User: How does this 69-residue minibinder sit on its target, the bacterial lipoprotein ABC transporter ATP-binding protein LolD?

Starting design: MTEREKRIAKVEKEFRDAFMVELEEVAEGMWRESGNRPRINFLPFLPKLFKPNERLKKEFAPYFEKARQ

Target: MSTAVKPSTSGPIVELQDAGRTFLLGETRIEALRHASLAVQPGDFLAIWGPSGSGKSTLLNLLGLIDSPSYGRMLFRGRDVAGLDDNALSDYRSREIGFVFQNFNLIPVLSALENVMLPLYCQRLPKAQARERARAWLQKVGLEAFADHPPEKLSGGQRQRVAIARAMVTEPSLVIADEPTANLDSRTSREVIDLMQALNHRTGVTFVLSTHDPRLLARVSRHLALRDGEIAEASYEESMLKLNAESLT

Modelled complex:
Amino acid sequence: MSTAVKPSTSGPIVELQDAGRTFLLGETRIEALRHASLAVQPGDFLAIWGPSGSGKSTLLNLLGLIDSPSYGRMLFRGRDVAGLDDNALSDYRSREIGFVFQNFNLIPVLSALENVMLPLYCQRLPKAQARERARAWLQKVGLEAFADHPPEKLSGGQRQRVAIARAMVTEPSLVIADEPTANLDSRTSREVIDLMQALNHRTGVTFVLSTHDPRLLARVSRHLALRDGEIAEASYEESMLKLNAESLT
Amino acid sequence: MTEREKRIAKVEKEFRDAFMVELEEVAEGMWRESGNRPRINFLPFLPKLFKPNERLKKEFAPYFEKARQ
């Protein structure tokens, strides 16, 4: 049986046009994202990098349709989604977007297989069919033999591979990965990034990840720097020098 | 399997079965809140499962202790 890849559509999957996000902390306004313009193209493997507090999570929440901008425009597949109610936005998210978390967010009592099945359970897919799809995805991330293991019997790298399979099991068009290697050692981090790259190449699924680790920037072909809520395009070399200088101090 | 391993496996099954009941209640509640739409959103569903897992883990801890003896 051939594997189906979601076809690319013309134009960006998600786009911000002069978008900002402002929060109230008490009476103080915090502008977490300012005048952000960004187009994420189908098939992108994009890294957003910057120090803690630069706005990376805020930007990912917008791109993942978790939040809406305070001003500016946000388009998903060319449609302005800023005016949609929560139900409509949630429908796009549940159908189109997978999520990978820094802390894995695996349910401890559930096996690897059962964790991967959770998004299909939310879609009311019959159990036998959901189990078959989840097992196939565990095989694709190299964990078929660990299907019955709970997270406590998995390494950090294996836990993240389970989380990646869970994000992919609905066959989304976009995967948002917030600091996906922050809790992993350097070798394991490389292996996890390589897995996501391989999935991007094989399936055409778009990936957007955040990181503050400059070593991972060498493994992506497209990246954007984020500083103090503003998107800046910096050359890879300039970005590496800044992050290395900050880690050495 | 040893008798100790059999006792532990039985408690593990009971823990998992109890958790599945909680999972189904969370999902059913979210389906009702959505107006019985055919799907619920995975992103808000996932965090609702950690509290029941932690609570049941504590509830089952003495039974695991006994089974390991």
């Amino acid at each position: 049986m051939s594997t189906a890849v979601k076809p690319s559509t013309s134009g960006p999957i998600v786009e911000l046009q002069d978008a900002g996000r402002t929060f109230l902390l008490g009476e103080t306004r915090i502008e977490a994202l300012r005048h952000a313009s960004l187009a994420v193209q189908p098939g992108d493997f994009l890294a957003i990098w910057g120090p803690s507090g630069s706005g990376k999570s805020t930007l990912l929440n917008l791109l993942g349709l978790i939040d809406s901008p305070s001003y500016g425009r946000m388009l998903f597949r060319g449609r302005d989604v800023a005016g949609l109610d929560d139900n409509a936005l949630s429908d796009y998210r549940s159908r189109e977007i997978g999520f990978v978390f820094q802390n894995f967010n695996l349910i401890p009592v559930l096996s690897a297989l059962e964790n991967v099945m959770l998004p299909l359970y939310c879609q009311r897919l019959p159990k036998a069919q959901a189990r078959e799809r989840a097992r196939a995805w565990l095989q694709k991330v190299g964990l078929e033999a660990f299907a019955d293991h709970p997270p406590e019997k998995l390494s950090g790298g294996q836990r993240q591979r389970v989380a990646i399979a869970r994000a992919m099991v609905t066959e989304p068009s976009l995967v948002i990965a917030d600091e996906p290697t922050a809790n992993l050692d350097s070798r394991t981090s490389r292996e996890v990034i390589d897995l996501m790259q391989a999935l991007n190449h094989r399936t055409g699924v778009t990936f957007v990840l955040s990181t503050h680790d400059p070593r991972l920037l060498a493994r992506v072909s497209r990246h954007l720097a984020l500083r103090d809520g503003e998107i800046a395009e910096a050359s890879y070399e300039e970005s590496m020098l800044k992050l290395n200088a900050e880690s050495l101090t | 399997m040893t008798e100790r391993e059999k006792r532990i496996a039985k408690v593990e099954k009971e823990f998992r079965d109890a958790f599945m009941v909680e999972l189904e209640e969370v999902a059913e509640g979210m389906w009702r809140e959505s107006g019985n739409r055919p799907r619920i959103n995975f992103l808000p569903f996932l965090p609702k499962l950690f509290k029941p897992n932690e609570r049941l883990k504590k509830e089952f801890a003495p039974y695991f202790e006994k089974a390991r003896q």

Expert: Two binder helices cover a largely hydrophobic surface including target F101, I107, V109, L118 and Y121, while the connecting loop reaches target N87, S90, D91 and C122. All structures and binding effects here are computed estimates, not measurements.

User: Does L46P gain or lose affinity relative to the start, our working design?

Expert: It loses a great deal of predicted affinity. Binder L46, in the second helix, rests against target F101 and I107. The mutant has no reliable placement, probably because proline disrupts that helix.

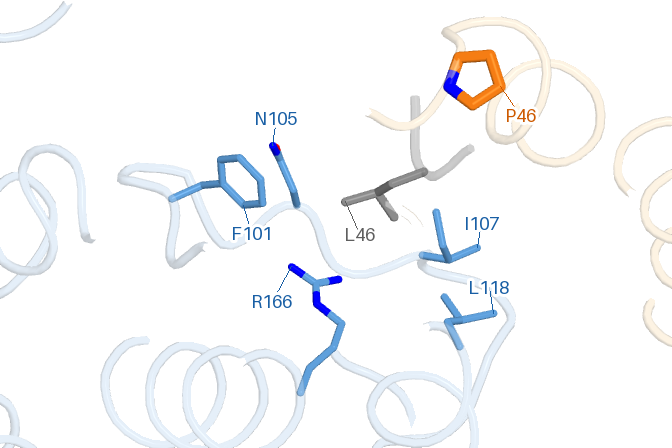
L46P laid onto the earlier pose near target F101 and I107, with the old side chain gray, the new orange and target residues blue. Here and below, any dashes link polar atoms that lie close in one sampled model; the description keeps to bonds found in a majority of the models.

User: Does binding rise after F42N/N53Q?

Expert: No, predicted binding falls sharply, leaving the pose uncertain. Binder F42 nestles among target L118, P119, C122 and R166, while binder N53 hydrogen-bonds to the target's V109 backbone. Losing the ring may matter, but neither substitution is isolated.

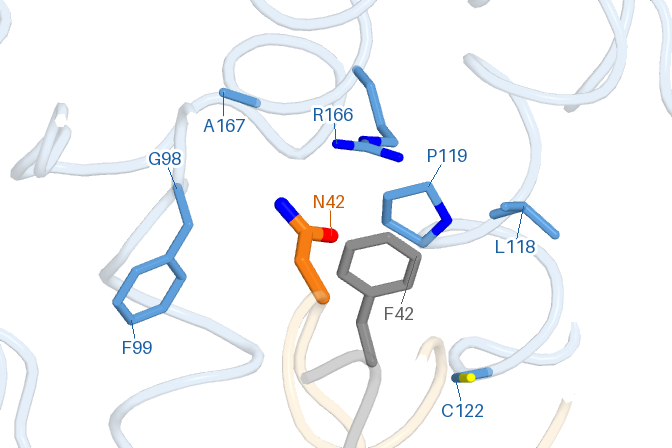
F42N near target L118, P119, C122 and R166.

User: Is L46I a stronger binder than the working design?

Expert: No, it is predicted to be far weaker. Isoleucine loses target F101 and only grazes I107, which binder N53 also stops touching. Branching near the backbone seems to fit poorly here.

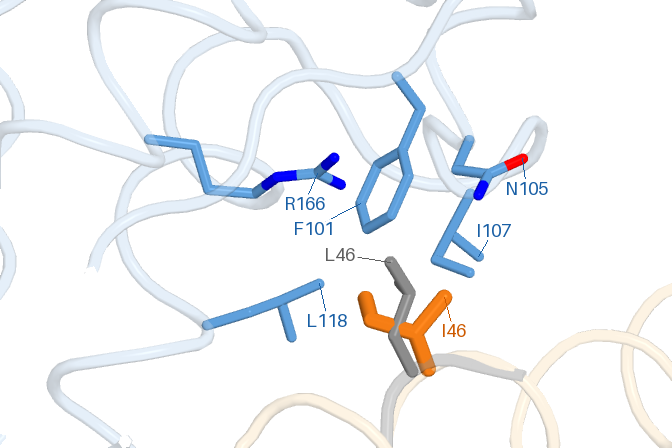
L46I near target F101, I107 and L118.

User: Imagine changing only L23V. How does affinity compare?

Expert: Expected affinity is much lower, with no dependable pose. Binder L23, in the first helix, leans on target Y121, which the shorter valine may cover less well.

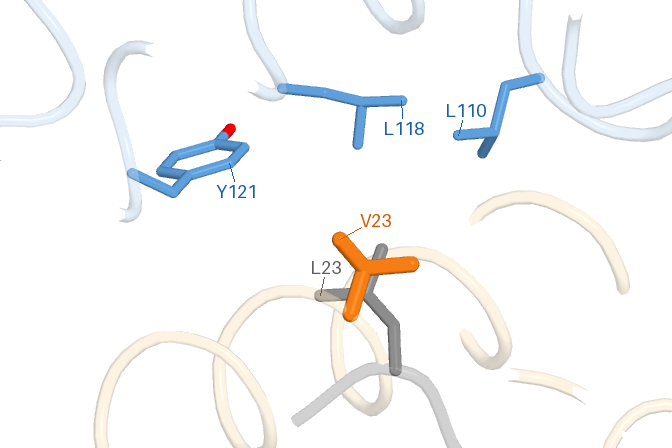
L23V near target L110, L118 and Y121.

User: Up, down or flat: how does F19M/N53Y affect binding?

Expert: Flat, as modelled, so neither is kept. Binder M19 retains target V109 and L110 but loses I107. Binder Y53 retains target P108 and V109 but loses I107 and the hydrogen bond. New contacts elsewhere, including binder M20 against target Y121, may compensate.

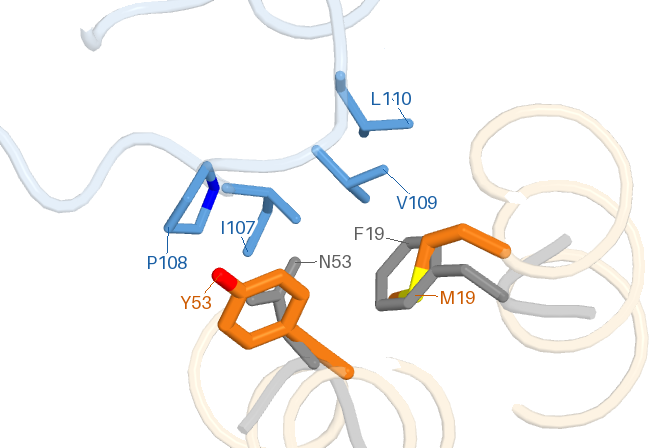
F19M/N53Y near target I107, P108, V109 and L110.

User: Does W31F/N41E reduce the binder's hold?

Expert: Yes, the predicted hold is greatly reduced, and no clear pose emerges. Binder W31 lies against target Y121 and R124, and binder N41 hydrogen-bonds to target S90. The longer, charged glutamate may upset that loop contact, though the pair obscures the cause.

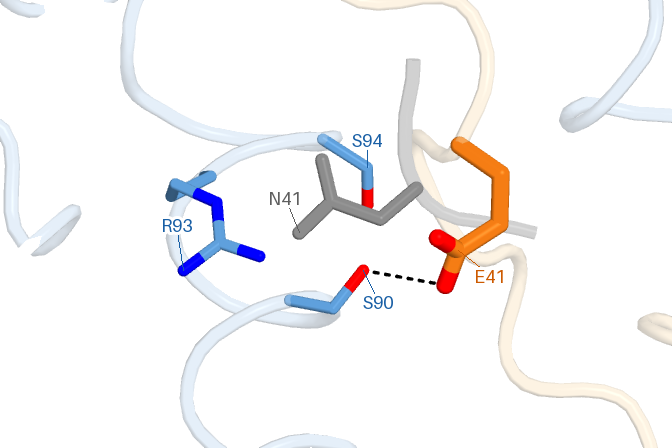
N41E near target S90, R93 and S94.

User: Does L23V/P38A gain or lose affinity?

Expert: It loses predicted affinity. Binder V23 still meets target Y121, and loop position 38 only brushes target Q123 and R124 either way. The contacts do not explain the loss.

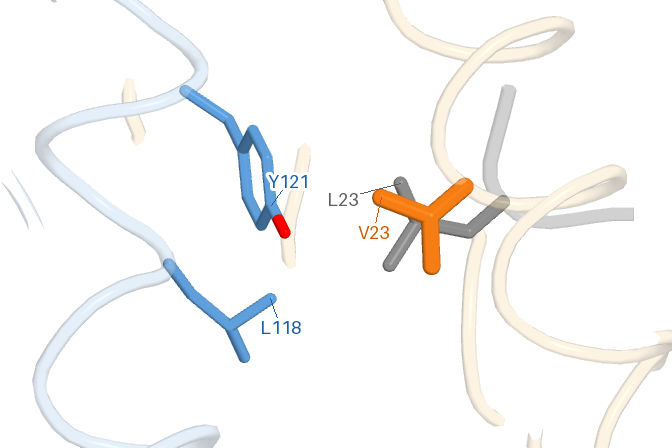
L23V near target L118 and Y121.

User: Does binding rise after N41R/F45L?

Expert: No, computed binding drops steeply, and the mutant cannot be placed confidently. It replaces both the amide bonded to target S90 and the second-helix ring against target Y121 and C122. Either loss could be responsible.

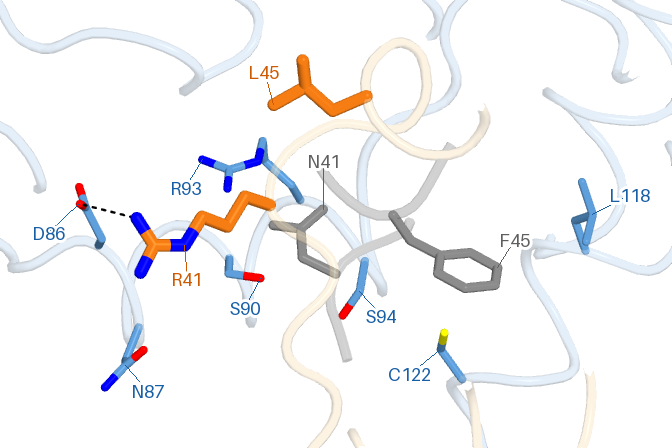
N41R/F45L near target S90, R93, L118 and C122.

User: Is R39Q a stronger binder?

Expert: No, it is predicted to be much weaker, despite removing a positive charge near target R95. Binder R39 touches target Q123, whereas glutamine only skims the surface. Binder N41 also loses a hydrogen bond to target S90, suggesting that arginine helps position the loop.

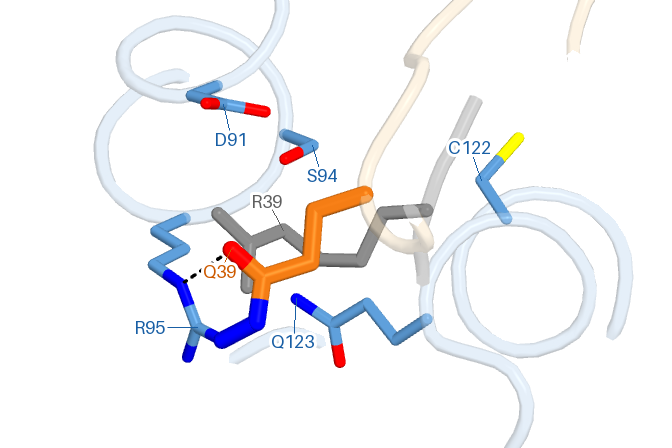
R39Q near target S94, R95 and Q123.

User: Suppose the only difference is R37S/R39S. How does affinity compare?

Expert: Modelled affinity is far lower, with the pose unresolved. Binder R37 forms a salt bridge with target D91 and a hydrogen bond to the target's N87 backbone. Short, neutral serines probably cannot replace these loop arginines, though their separate shares are unclear.

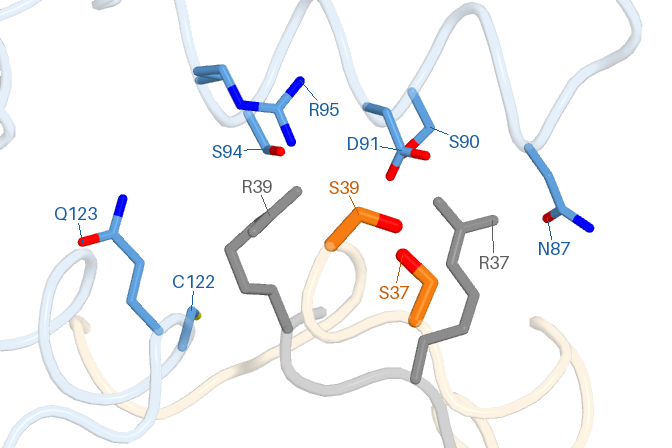
R37S/R39S laid onto the earlier pose near target N87, D91, R95 and Q123.

User: Up, down or flat for E24L?

Expert: Far down in the prediction, without a trustworthy pose. Binder E24, in the first helix, scarcely reaches target Y121, so its contacts offer little explanation.

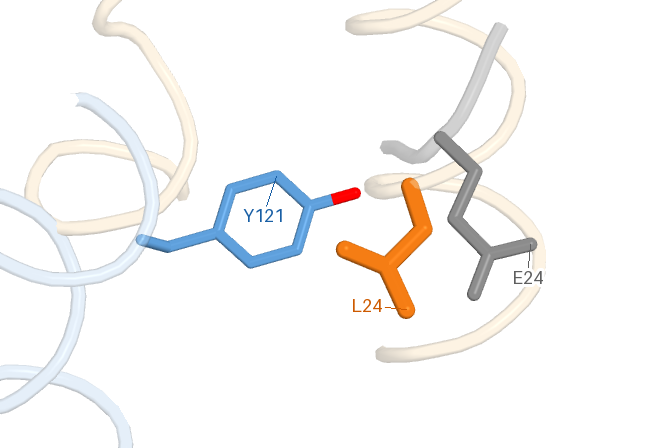
E24L laid onto the earlier pose near target Y121.

User: Does L23Y/E28W reduce the hold?

Expert: Yes, the expected hold is much reduced, and placement is uncertain. Binder L23 sits against target Y121, while binder E28 hardly touches target R124. Two bulky rings may crowd this side of the first helix.

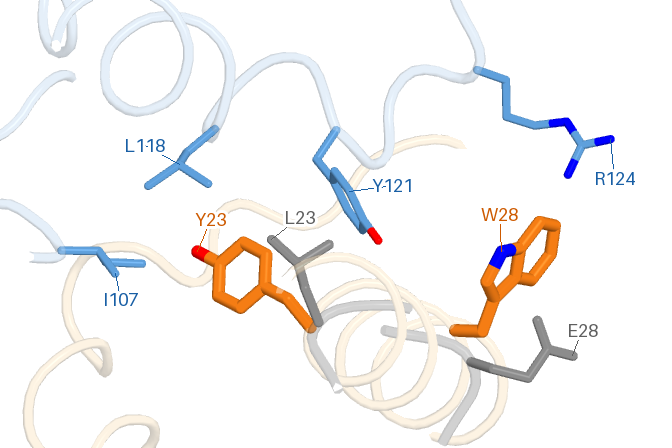
L23Y/E28W near target L118, Y121 and R124.

User: Does N53F gain or lose affinity?

Expert: Neither, by prediction, so the start remains the working design. Binder F53 keeps target P108 and V109 but gives up I107 and the backbone hydrogen bond. Ring packing may offset those losses.

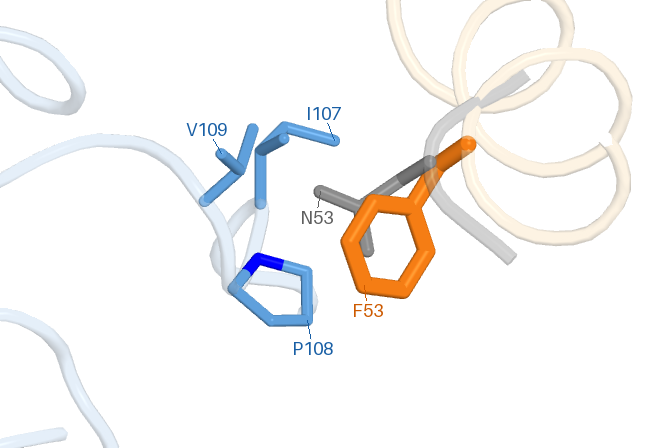
N53F near target I107, P108 and V109.

User: Does binding rise after N41D?

Expert: No, predicted binding falls heavily, with no settled pose. Aspartate matches asparagine's size, but its charged side chain cannot donate a hydrogen bond, which the backbone of target S90 probably requires.

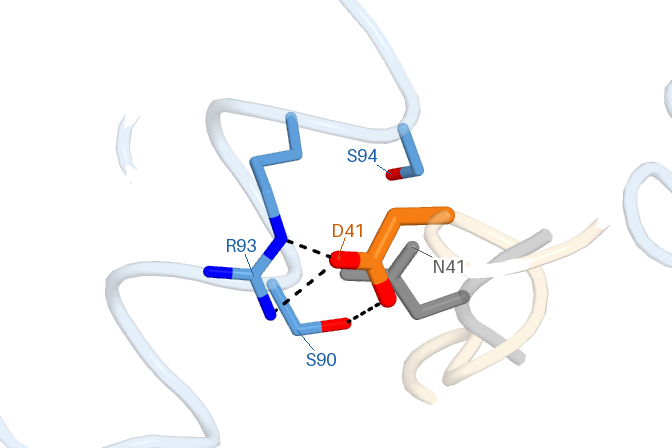
N41D near target S90, R93 and S94.

User: Is W31F/N53Y a stronger binder?

Expert: Yes, it is predicted to be stronger and becomes the working design. Binder F31 trades target Y121 for C122 and keeps R124. Binder Y53 lies against target P108 and V109 without the old hydrogen bond. The smaller ring at 31 may fit better, but neither substitution appears alone, so the credit belongs to the pair.

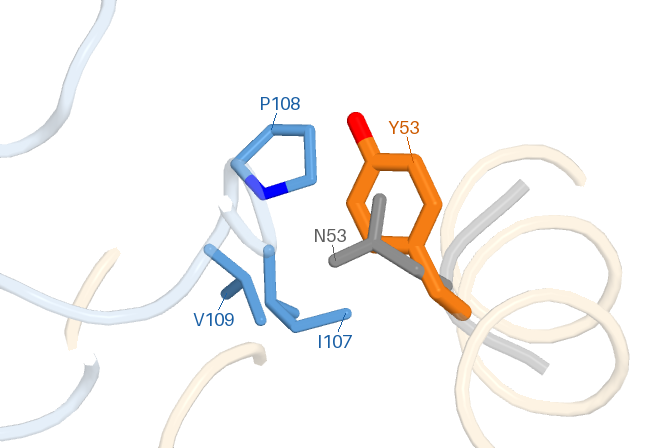
N53Y near target I107, P108 and V109.

User: Imagine adding only R16H to that working design. How does affinity compare?

Expert: Predicted affinity is higher, and the substitution is kept. In the first helix, binder R16's salt bridge with target E114 gives way to a hydrogen bond and packing against the same residue. Binder L23 also gains target L118, suggesting that the compact histidine lets the helix settle closer.

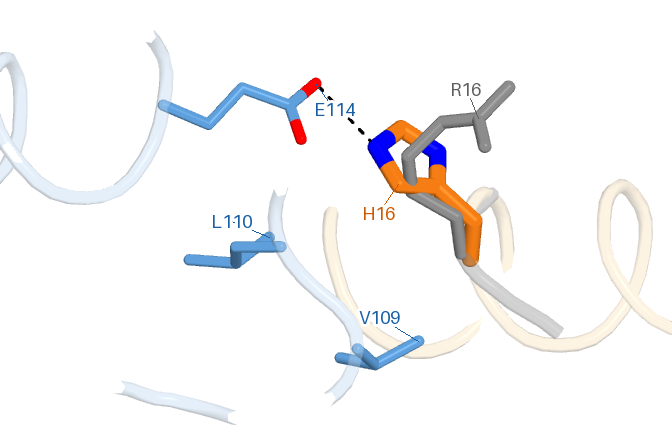
R16H near target V109, L110 and E114.

User: Which design is best overall?

Expert: The one carrying R16H/W31F/N53Y, which has a confidently modelled interface and is predicted to bind far better than the start.

Final design: MTEREKRIAKVEKEFHDAFMVELEEVAEGMFRESGNRPRINFLPFLPKLFKPYERLKKEFAPYFEKARQ

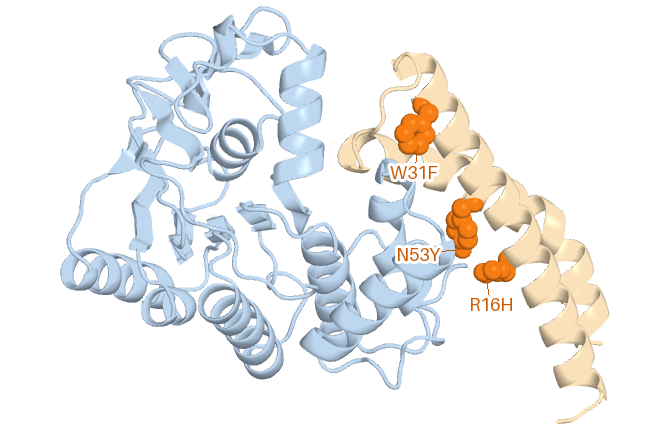
The final complex, with the target pale blue, the binder pale orange and the R16H/W31F/N53Y side chains as orange spheres.

User: What does this target want from a binder?

Expert: The predictions favor a hydrophobic face across both helices. Binder F42, L43, F45, L46, L49 and F50 cover the surface around target F101, I107, L118 and C122, while binder F15, F19 and L23 extend it over target V109, L110 and Y121. In the binder loop, they favor R37 beside target D91, a hydrogen-bond-donating N41 beside target S90, and keeping R39, with I40 bonded backbone to backbone with target C122. They also favor histidine at 16 against target E114, and phenylalanine at 31 paired with tyrosine at the comparatively tolerant position 53.

In the binder, they disfavor proline or isoleucine at 46, valine at 23, leucine at 24, glutamine at 39 and aspartate at 41. Paired substitutions also caution, less directly, against shrinking R37, F42 or F45, putting other charged residues at 41, or adding bulky rings at 23 and 28.